# Side-chain replacements in an antibody Fv against a Flavobacteriales HPt domain-containing protein

The target was an HPt domain-containing protein from Flavobacteriales: MLDPNAPIFEVSEEVRNSILEVYLRDAKQSIGEIEFGTIQKNHEDVRKAAHKLKGASATIGATQMTNICRSMENPLMQNLEMLSELKNTFETLKKEIG

The starting Fv, with VH and VL each numbered sequentially, was: VH: QVQLQQSGPELVRPGASVKMSCKASGYTFTLYPMHWVKQRPGQALEWIGMIRPSSGKTTLNQKFRGKATLNVDKSSNTAYMQLSSLTSEDSAVYYCARYDAFDAYWGQGTTLTVSS VL: DIQMTQSPASLSASVGETVTITCRASENIYNNLTWYQQKQGKSPQLLVYNANYLAEGVPSRFSGSGSGTQFSLKINSLQPEDFGGYFCQHSSDDSYTFGGGTKLEVK

Modelled complex:
């Protein structure tokens, strides 16, 4: 899930774990906003939350999360199937980090 | 940690109204809808509706339209539900809940007894 | 509204047995299904989210499965603390419908 060449692997393990802990907490919040916006068909709310999560995911080298979030910035991809993929991908990433 | 603290038990007469509260802490109140749920003794849970604290926009189960009114006070991080024209069918425990994609947080419940 | 049909409504079992509870959705809800446990007189507690992920602190004898319209909660090797109420809820639209519940009682 994480790009092994991501800059996050160039810092100490302690610093890396702190950064990843913040990422996981903030990602849960963003995924919650994406979920609610998808249910409510609020495309702008989904786009904003997906954009934020895309940036955070790219920063830690979470490539698959980045790609899903990029897709969900498009209203046509703001559906229950993509939401399910996002949530499953996040769970897989949590296991890798954790 | 997320906490939802509900108001205490209510004993009211038929035909009256009651207003109960749910005070939220441990998260940014305006980011998540607050849900309300009814459970009569020994029976299933019923979803009443939800309110978005940021806008005050509500969505109600059709069964509870005209019965339940949802409000928030953003300055106190508190959600409210008013039930009107009470009958014995309204006697139940009422929960507030905040769901997110990965967790669910429930208040302790408010017991409402409607008795003549 | 999406209807949730939960079965059985009640179930008697002995400690050590394995039981399965099911929920069926009236339309595709993907993995947007939550299982709760509710002890007598207590608030519901999250058990399984997104159909098959265990909530923090839930013993591994619990498992959730299914997607689409058919979902199951399995409890292996029942313990005394497992008796109580169980129910499902969907979150795939703004109806948020609960299943009718299952009362799991000691035989």
């Amino acid at each position: 899930m994480l790009d092994p060449n991501a800059p996050i692997f160039e810092v100490s393990e302690e610093v890396r774990n702190s950064i990843l802990e913040v990422y996981l907490r903030d990602a849960k919040q963003s995924i919650g906003e994406i979920e609610f916006g998808t249910i409510q068909k609020n495309h702008e709310d989904v786009r904003k939350a997906a954009h934020k999560l895309k940036g955070a995911s790219a920063t830690i080298g979470a490539t698959q999360m980045t790609n899903i979030c990029r897709s969900m910035e498009n209203p046509l991809m703001q559906n229950l199937e993509m939401l399910s993929e996002l949530k499953n991908t996040f769970e897989t990433l949590k296991k890798e980090i954790g | 940690q997320v906490q939802l603290q509900q108001s205490g038990p209510e004993l009211v007469r038929p035909g009256a109204s009651v207003k109960m509260s749910c005070k939220a802490s441990g998260y940014t109140f305006t980011l998540y809808p607050m849900h309300w749920v009814k459970q009569r003794p020994g029976q299933a849970l019923e979803w009443i509706g939800m309110i978005r604290p940021s806008s005050g926009k509500t969505t109600l189960n059709q069964k509870f339209r005209g019965k339940a009114t949802l409000n928030v006070d953003k300055s106190s991080n508190t959600a409210y539900m008013q039930l009107s024209s009470l009958t014995s069918e309204d006697s139940a425990v009422y929960y507030c809940a905040r769901y997110d994609a990965f967790d669910a947080y429930w208040g302790q419940g408010t017991t409402l007894t409607v008795s003549s | 509204d999406i209807q949730m049909t939960q079965s059985p409504a009640s179930l008697s079992a002995s400690v050590g047995e394995t039981v399965t509870i099911t929920c069926r959705a009236s339309e595709n809800i993907y993995n947007n299904l939550t299982w709760y446990q509710q002890k007598q007189g207590k608030s519901p507690q999250l058990l399984v989210y997104n159909a098959n992920y265990l909530a923090e602190g839930v013993p591994s004898r619990f498992s959730g499965s299914g997607s689409g319209t058919q979902f199951s909660l399995k409890i292996n090797s029942l313990q005394p603390e497992d008796f109580g109420g169980y129910f499902c809820q969907h979150s795939s639209d703004d109806s948020y419908t609960f299943g009718g519940g299952t009362k799991l009682e000691v035989k």

All structures and outcomes here were computed rather than measured, so they remain unverified predictions.

## 1. VL Tyr49→Met and VL Tyr96→Ser

This double mutant's engagement with the target likely faded sharply, leaving the starting design as the running best. Framework residue VL Tyr49 had hydrogen-bonded to target Glu91 and Lys94, while VL Tyr96 in CDR-L3 only grazed target Phe36 and Ile39. Methionine cannot reproduce tyrosine's hydroxyl bonds, but the mutant could not be placed reliably, so the cause stayed uncertain.

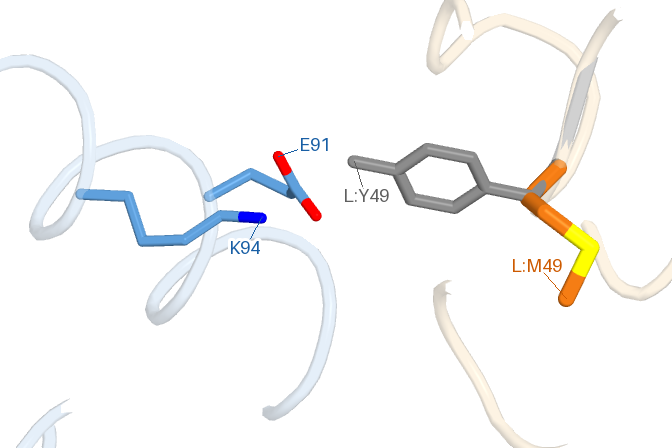
VL Tyr49→Met, overlaid on the earlier pose, with the old side chain gray, the new one orange, and target Glu91 and Lys94 blue. Throughout, dashed lines are the polar contacts of just the one model drawn; the text counts only contacts that most of the models share.

## 2. VH Arg52→Ile

The sequence containing VH Arg52→Ile was predicted to bind more tightly and became the running best. In CDR-H2, arginine had rested against target Phe36 and formed a salt bridge with target Asp45. Isoleucine kept only the Phe36 contact, suggesting that a compact hydrophobic neighbor for that ring was worth more than the charge pair.

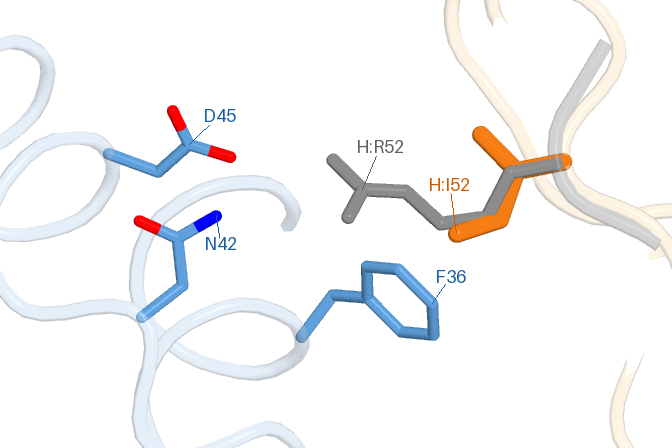
VH Arg52→Ile beside target Phe36, Asn42 and Asp45.

## 3. VH Leu31→Asn and VL Ser92→Asp

In the model, the binder bearing these replacements engaged the target far less tightly than the running best did. VH residue 31 in CDR-H1 went from packing against target Gln29 to skimming it, and VL residue 92 in CDR-L3 left target Leu80. VH Met50 also lost target Phe36. A charge may have suited the greasy Leu80 surface poorly, though neither replacement was tested alone.

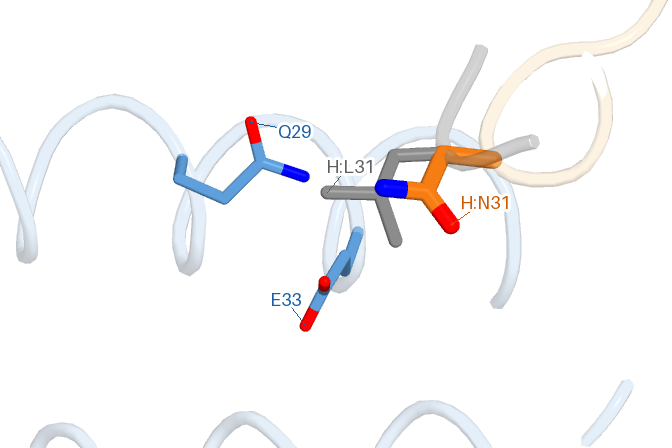
VH Leu31→Asn with target Gln29 and Glu33.

## 4. VH Leu31→Thr and VL Tyr53→Arg

With this pair, engagement likely weakened. VH Thr31 lay against target Glu33 instead of Gln29. In CDR-L2, VL Arg53 still contacted target Glu91, but lost tyrosine's hydrogen bond to target Asn88 and sat near target Lys95, where the positive charges may have repelled each other.

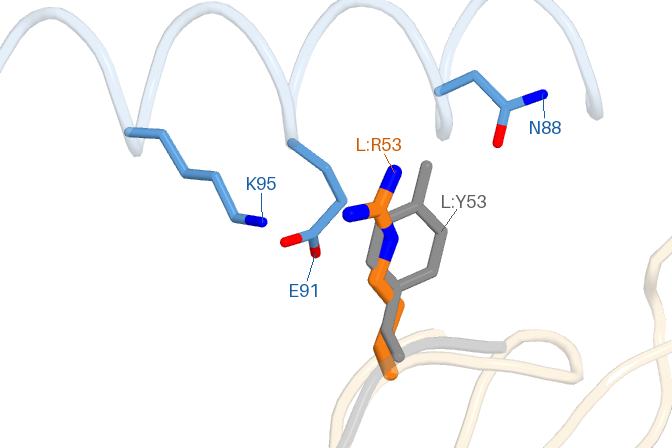
VL Tyr53→Arg among target Asn88, Glu91 and Lys95.

## 5. VL Tyr49→Ile

The sequence containing VL Tyr49→Ile was computed to bind more loosely. Tyrosine had both leaned on and hydrogen-bonded to target Glu91, which the shorter, nonpolar isoleucine hardly reached. VL Tyr53 also lost its bond to target Asn88. VH Phe102 picked up contact with Glu91, apparently too little to compensate.

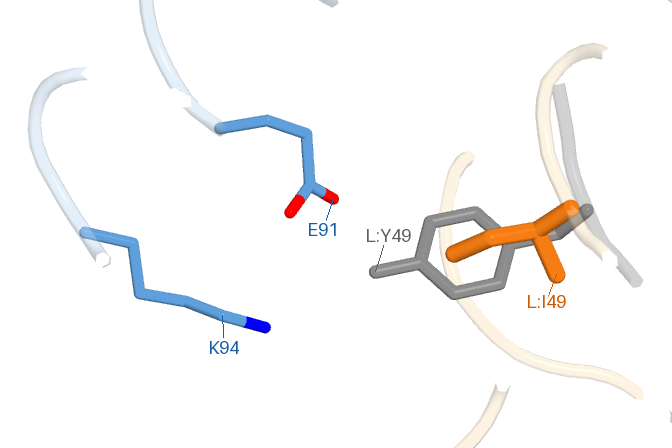
VL Tyr49→Ile near target Glu91 and Lys94.

## 6. VH Tyr32→Asp and VH Phe102→His

The binder bearing both replacements was expected to engage far less tightly than the running best. VH Tyr32 in CDR-H1 had hydrogen-bonded to target Gln29, and VH Phe102 in CDR-H3 had nestled against target Lys28, Ile31 and Phe90. The more polar histidine plausibly suited that largely hydrophobic patch less well, but no dependable complex emerged, and the aspartate could also have been responsible.

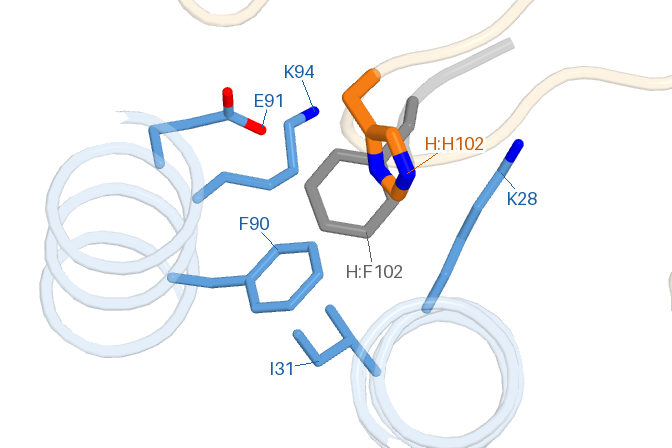
VH Phe102→His with target Lys28, Ile31, Phe90, Glu91 and Lys94.

## 7. VH Asp100→Asn and VH Ala101→Thr

This CDR-H3 mutant's engagement likely intensified, and both replacements were carried forward. VH Asp100 had brushed target Glu35, whereas asparagine made no lasting contact. VH Ala101 had offered Glu35 a backbone hydrogen bond; threonine also bonded to it and added packing against target Ile31, Glu35 and Lys87. The gain could have come from fuller packing, removal of a negative charge near the glutamate, or both.

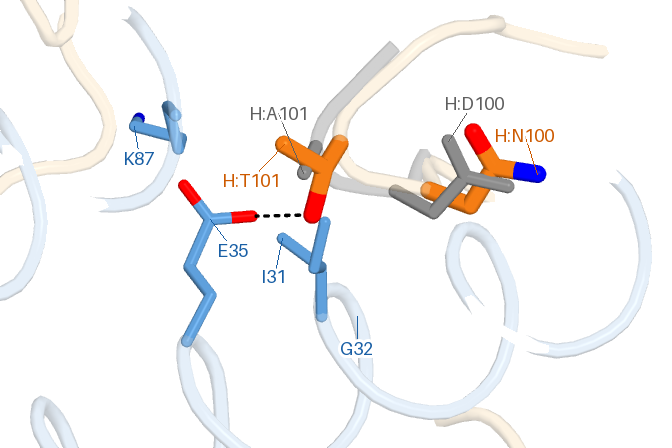
VH Asp100→Asn and Ala101→Thr with target Ile31, Gly32, Glu35 and Lys87.

## 8. VL Asn31→Gly and VL Asp94→Tyr

The sequence containing this pair bound more tightly in the prediction and became the running best. In CDR-L1, VL Asn31 had hydrogen-bonded to target Ser84 and Asn88; glycine held Ser84 through its backbone. In CDR-L3, VL Asp94 had scarcely met the target, but tyrosine lay against target Gln40 and Lys41 and made a backbone-to-backbone bond with target Ile39.

VL Asn32 gained contacts with target Leu80 and Ser84, and VH Met50 with target Gln40, while VL Asn50 lost its bond to target Lys87. Either the added aromatic surface or a closer-fitting CDR-L1 could have helped.

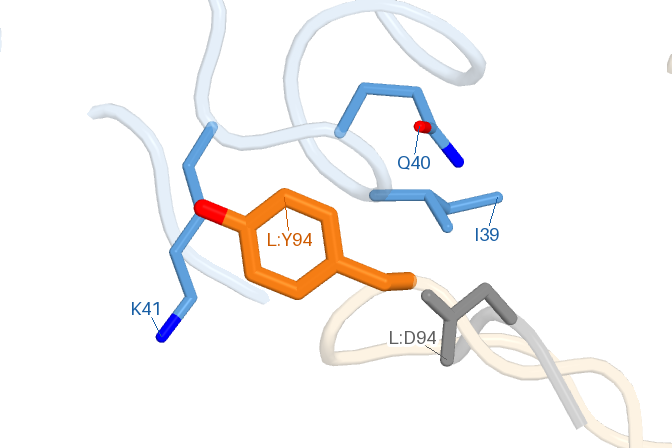
VL Asp94→Tyr beside target Ile39, Gln40 and Lys41.

## 9. VL Asn32→Asp

The binder bearing VL Asn32→Asp was predicted to engage far less tightly than the running best. This CDR-L1 asparagine had touched target Ser84 and hydrogen-bonded to target Lys87 and the backbone of target Leu80. Aspartate has a similar shape, but its side chain cannot donate a hydrogen bond to a backbone carbonyl. That explanation remained tentative without a trustworthy pose.

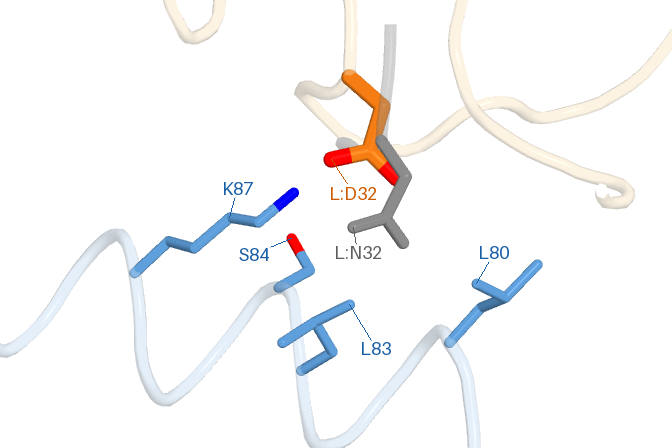
VL Asn32→Asp with target Leu80, Leu83, Ser84 and Lys87.

## 10. VH Pro33→Ser and VL Asp93→Val

This mutant's engagement likely fell steeply. In CDR-H1, serine retained proline's contact with target Phe36. In CDR-L3, valine traded a salt bridge with target Lys41 for packing against target Ile39, while VL Ser91 lost its packing there and VL Tyr94 its backbone bond. Losing the charge pair may have unsettled the loop, though proline's rigidity could also have mattered.

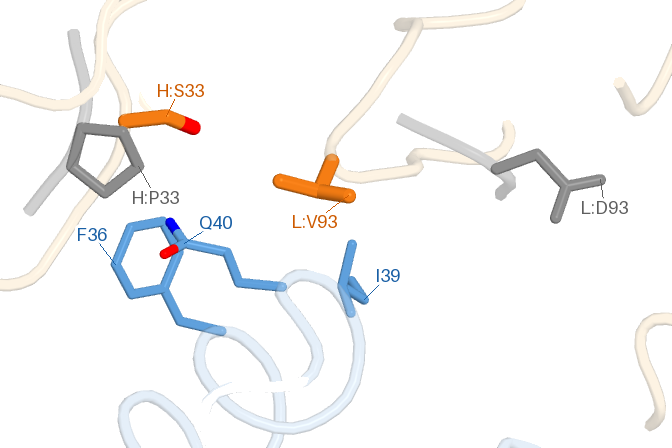
VL Asp93→Val and VH Pro33→Ser, with the old binder overlaid on the new pose, near target Phe36, Ile39 and Gln40.

## 11. VH Pro33→Ala and VL Tyr30→Asn

The sequence containing these replacements was modelled as binding much more loosely. VH Ala33 barely reached target Phe36, and VH Met50 lost that ring too. VL Tyr30 in CDR-L1 had covered target Leu80 and Glu81, whereas asparagine only grazed target Glu81 and Ser84. The smaller side chains apparently gave up useful packing at two separate patches.

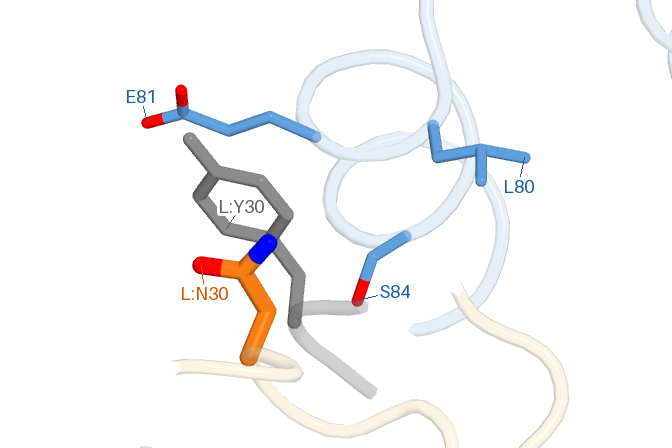
VL Tyr30→Asn near target Leu80, Glu81 and Ser84.

## 12. VL Tyr30→Thr and VL Gly31→Asp

The binder bearing this pair was expected to hold the target far less tightly than the running best. The replacements removed the ring over target Leu80 and Glu81 and added a charged side chain where glycine's backbone had bonded to target Ser84. Lost packing, crowding or repulsion from Glu81 were all plausible, but the modelled placement was too uncertain to distinguish them.

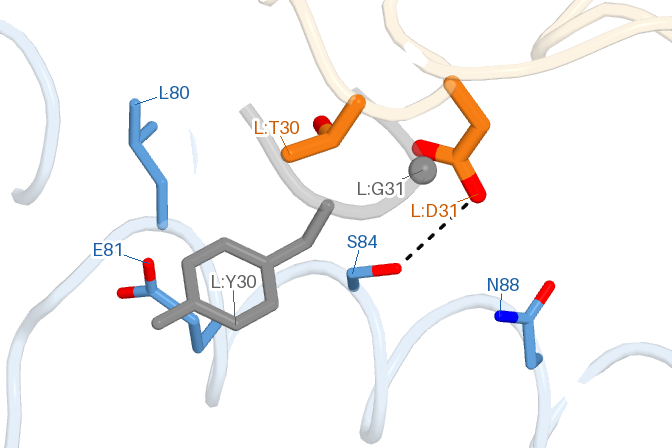
VL Tyr30→Thr and Gly31→Asp with target Leu80, Glu81, Ser84 and Asn88.

## 13. VH Tyr32→Phe

The VH Tyr32→Phe mutant's engagement likely remained about steady, and the running best kept its tyrosine. Without the hydroxyl, the hydrogen bond to target Gln29 gave way to a glancing contact, suggesting that this bond contributed little.

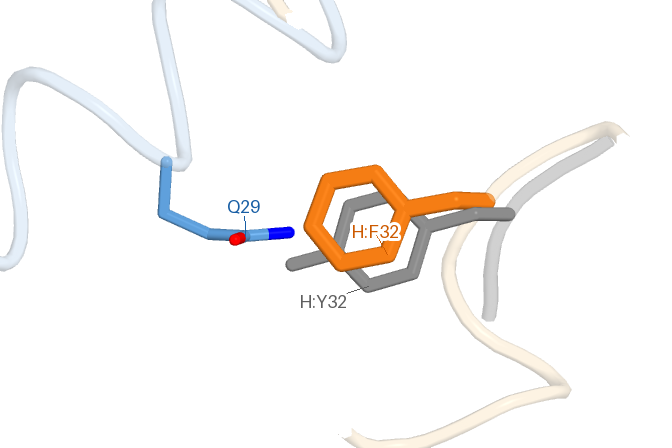
VH Tyr32→Phe beside target Gln29.

## 14. VH Thr101→Asn

The sequence containing VH Thr101→Asn was computed to bind far more loosely. Asparagine still lay against target Glu35 and Lys87, but hydrogen-bonded to the backbone of target Ile31 instead of to Glu35. Although VL Tyr94 gained a bond, VL Asn32, Tyr53 and His90 lost packing against target Ser84, Asn88 and Leu80, respectively. The Glu35 bond, which alanine and threonine both made, may have helped seat the whole Fv.

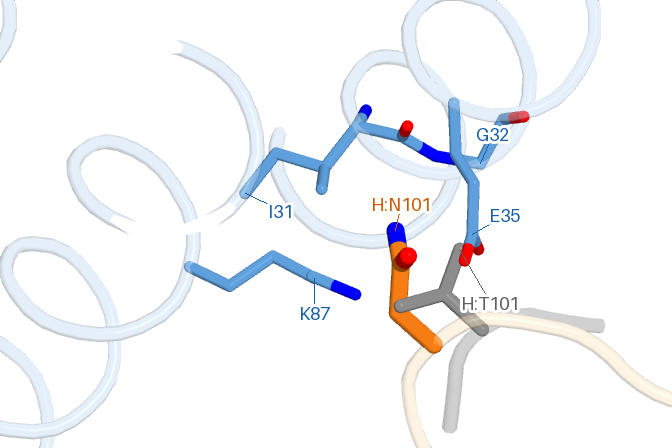
VH Thr101→Asn among target Ile31, Gly32, Glu35 and Lys87.

## 15. VL Tyr96→Phe

The binder bearing VL Tyr96→Phe was predicted to engage less tightly than the running best. Tyrosine had rested on target Ile39, while phenylalanine kept no consistent contact. The hydroxyl perhaps supplied reach or positioned the ring, and a new bond from VH Thr59 to target Gln40 apparently did not offset its loss.

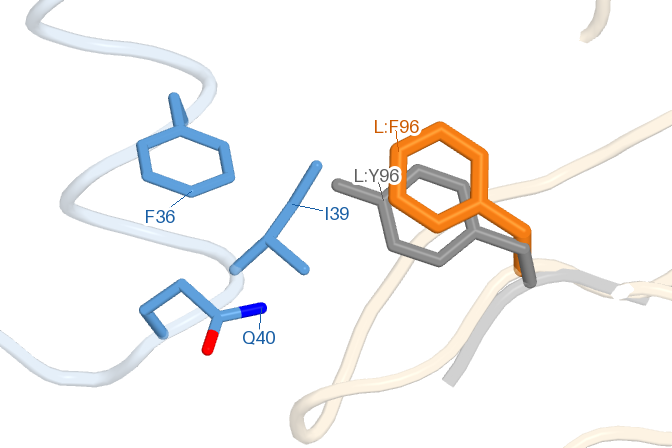
VL Tyr96→Phe with target Phe36, Ile39 and Gln40.

## The overall best and what the predictions favored

Mutant 8 was the overall best, with far better predicted binding than the start. It carried VH Arg52→Ile, Asp100→Asn and Ala101→Thr, plus VL Asn31→Gly and Asp94→Tyr: VH: QVQLQQSGPELVRPGASVKMSCKASGYTFTLYPMHWVKQRPGQALEWIGMIIPSSGKTTLNQKFRGKATLNVDKSSNTAYMQLSSLTSEDSAVYYCARYNTFDAYWGQGTTLTVSS VL: DIQMTQSPASLSASVGETVTITCRASENIYGNLTWYQQKQGKSPQLLVYNANYLAEGVPSRFSGSGSGTQFSLKINSLQPEDFGGYFCQHSSDYSYTFGGGTKLEVK

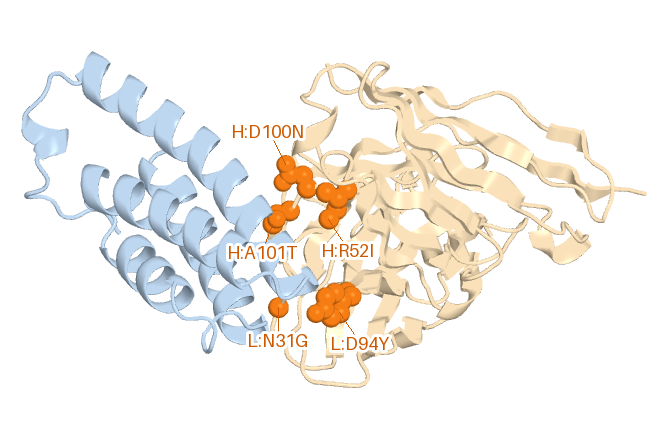
The whole final complex, with the target pale blue, the binder pale orange and side chains differing from the start as orange spheres.

The predictions favored nonpolar or aromatic cover on the target's helices: VH Pro33, Met50 and Ile52 around target Phe36, VH Phe102 against target Ile31 and Phe90, VL Tyr30 over target Leu80, and VL Tyr96 on target Ile39.

Single replacements supported specific polar partners: VH Thr101 for target Glu35, VL Tyr49 for target Glu91, and a neutral amide at VL 32 for target Leu80's backbone and Lys87. Paired replacements pointed less firmly to a neutral VH 100, glycine at VL 31, VL Tyr53 beside target Asn88, and VL Asp93 and Tyr94 around target Lys41.

The predictions argued against shrinking the contacting aromatics, adding acids at VL 31, 32 or 92, and placing a positive charge near target Lys95. Even conservative replacements were costly at VL 32 and VL 96, whereas VH 32 tolerated losing its hydroxyl.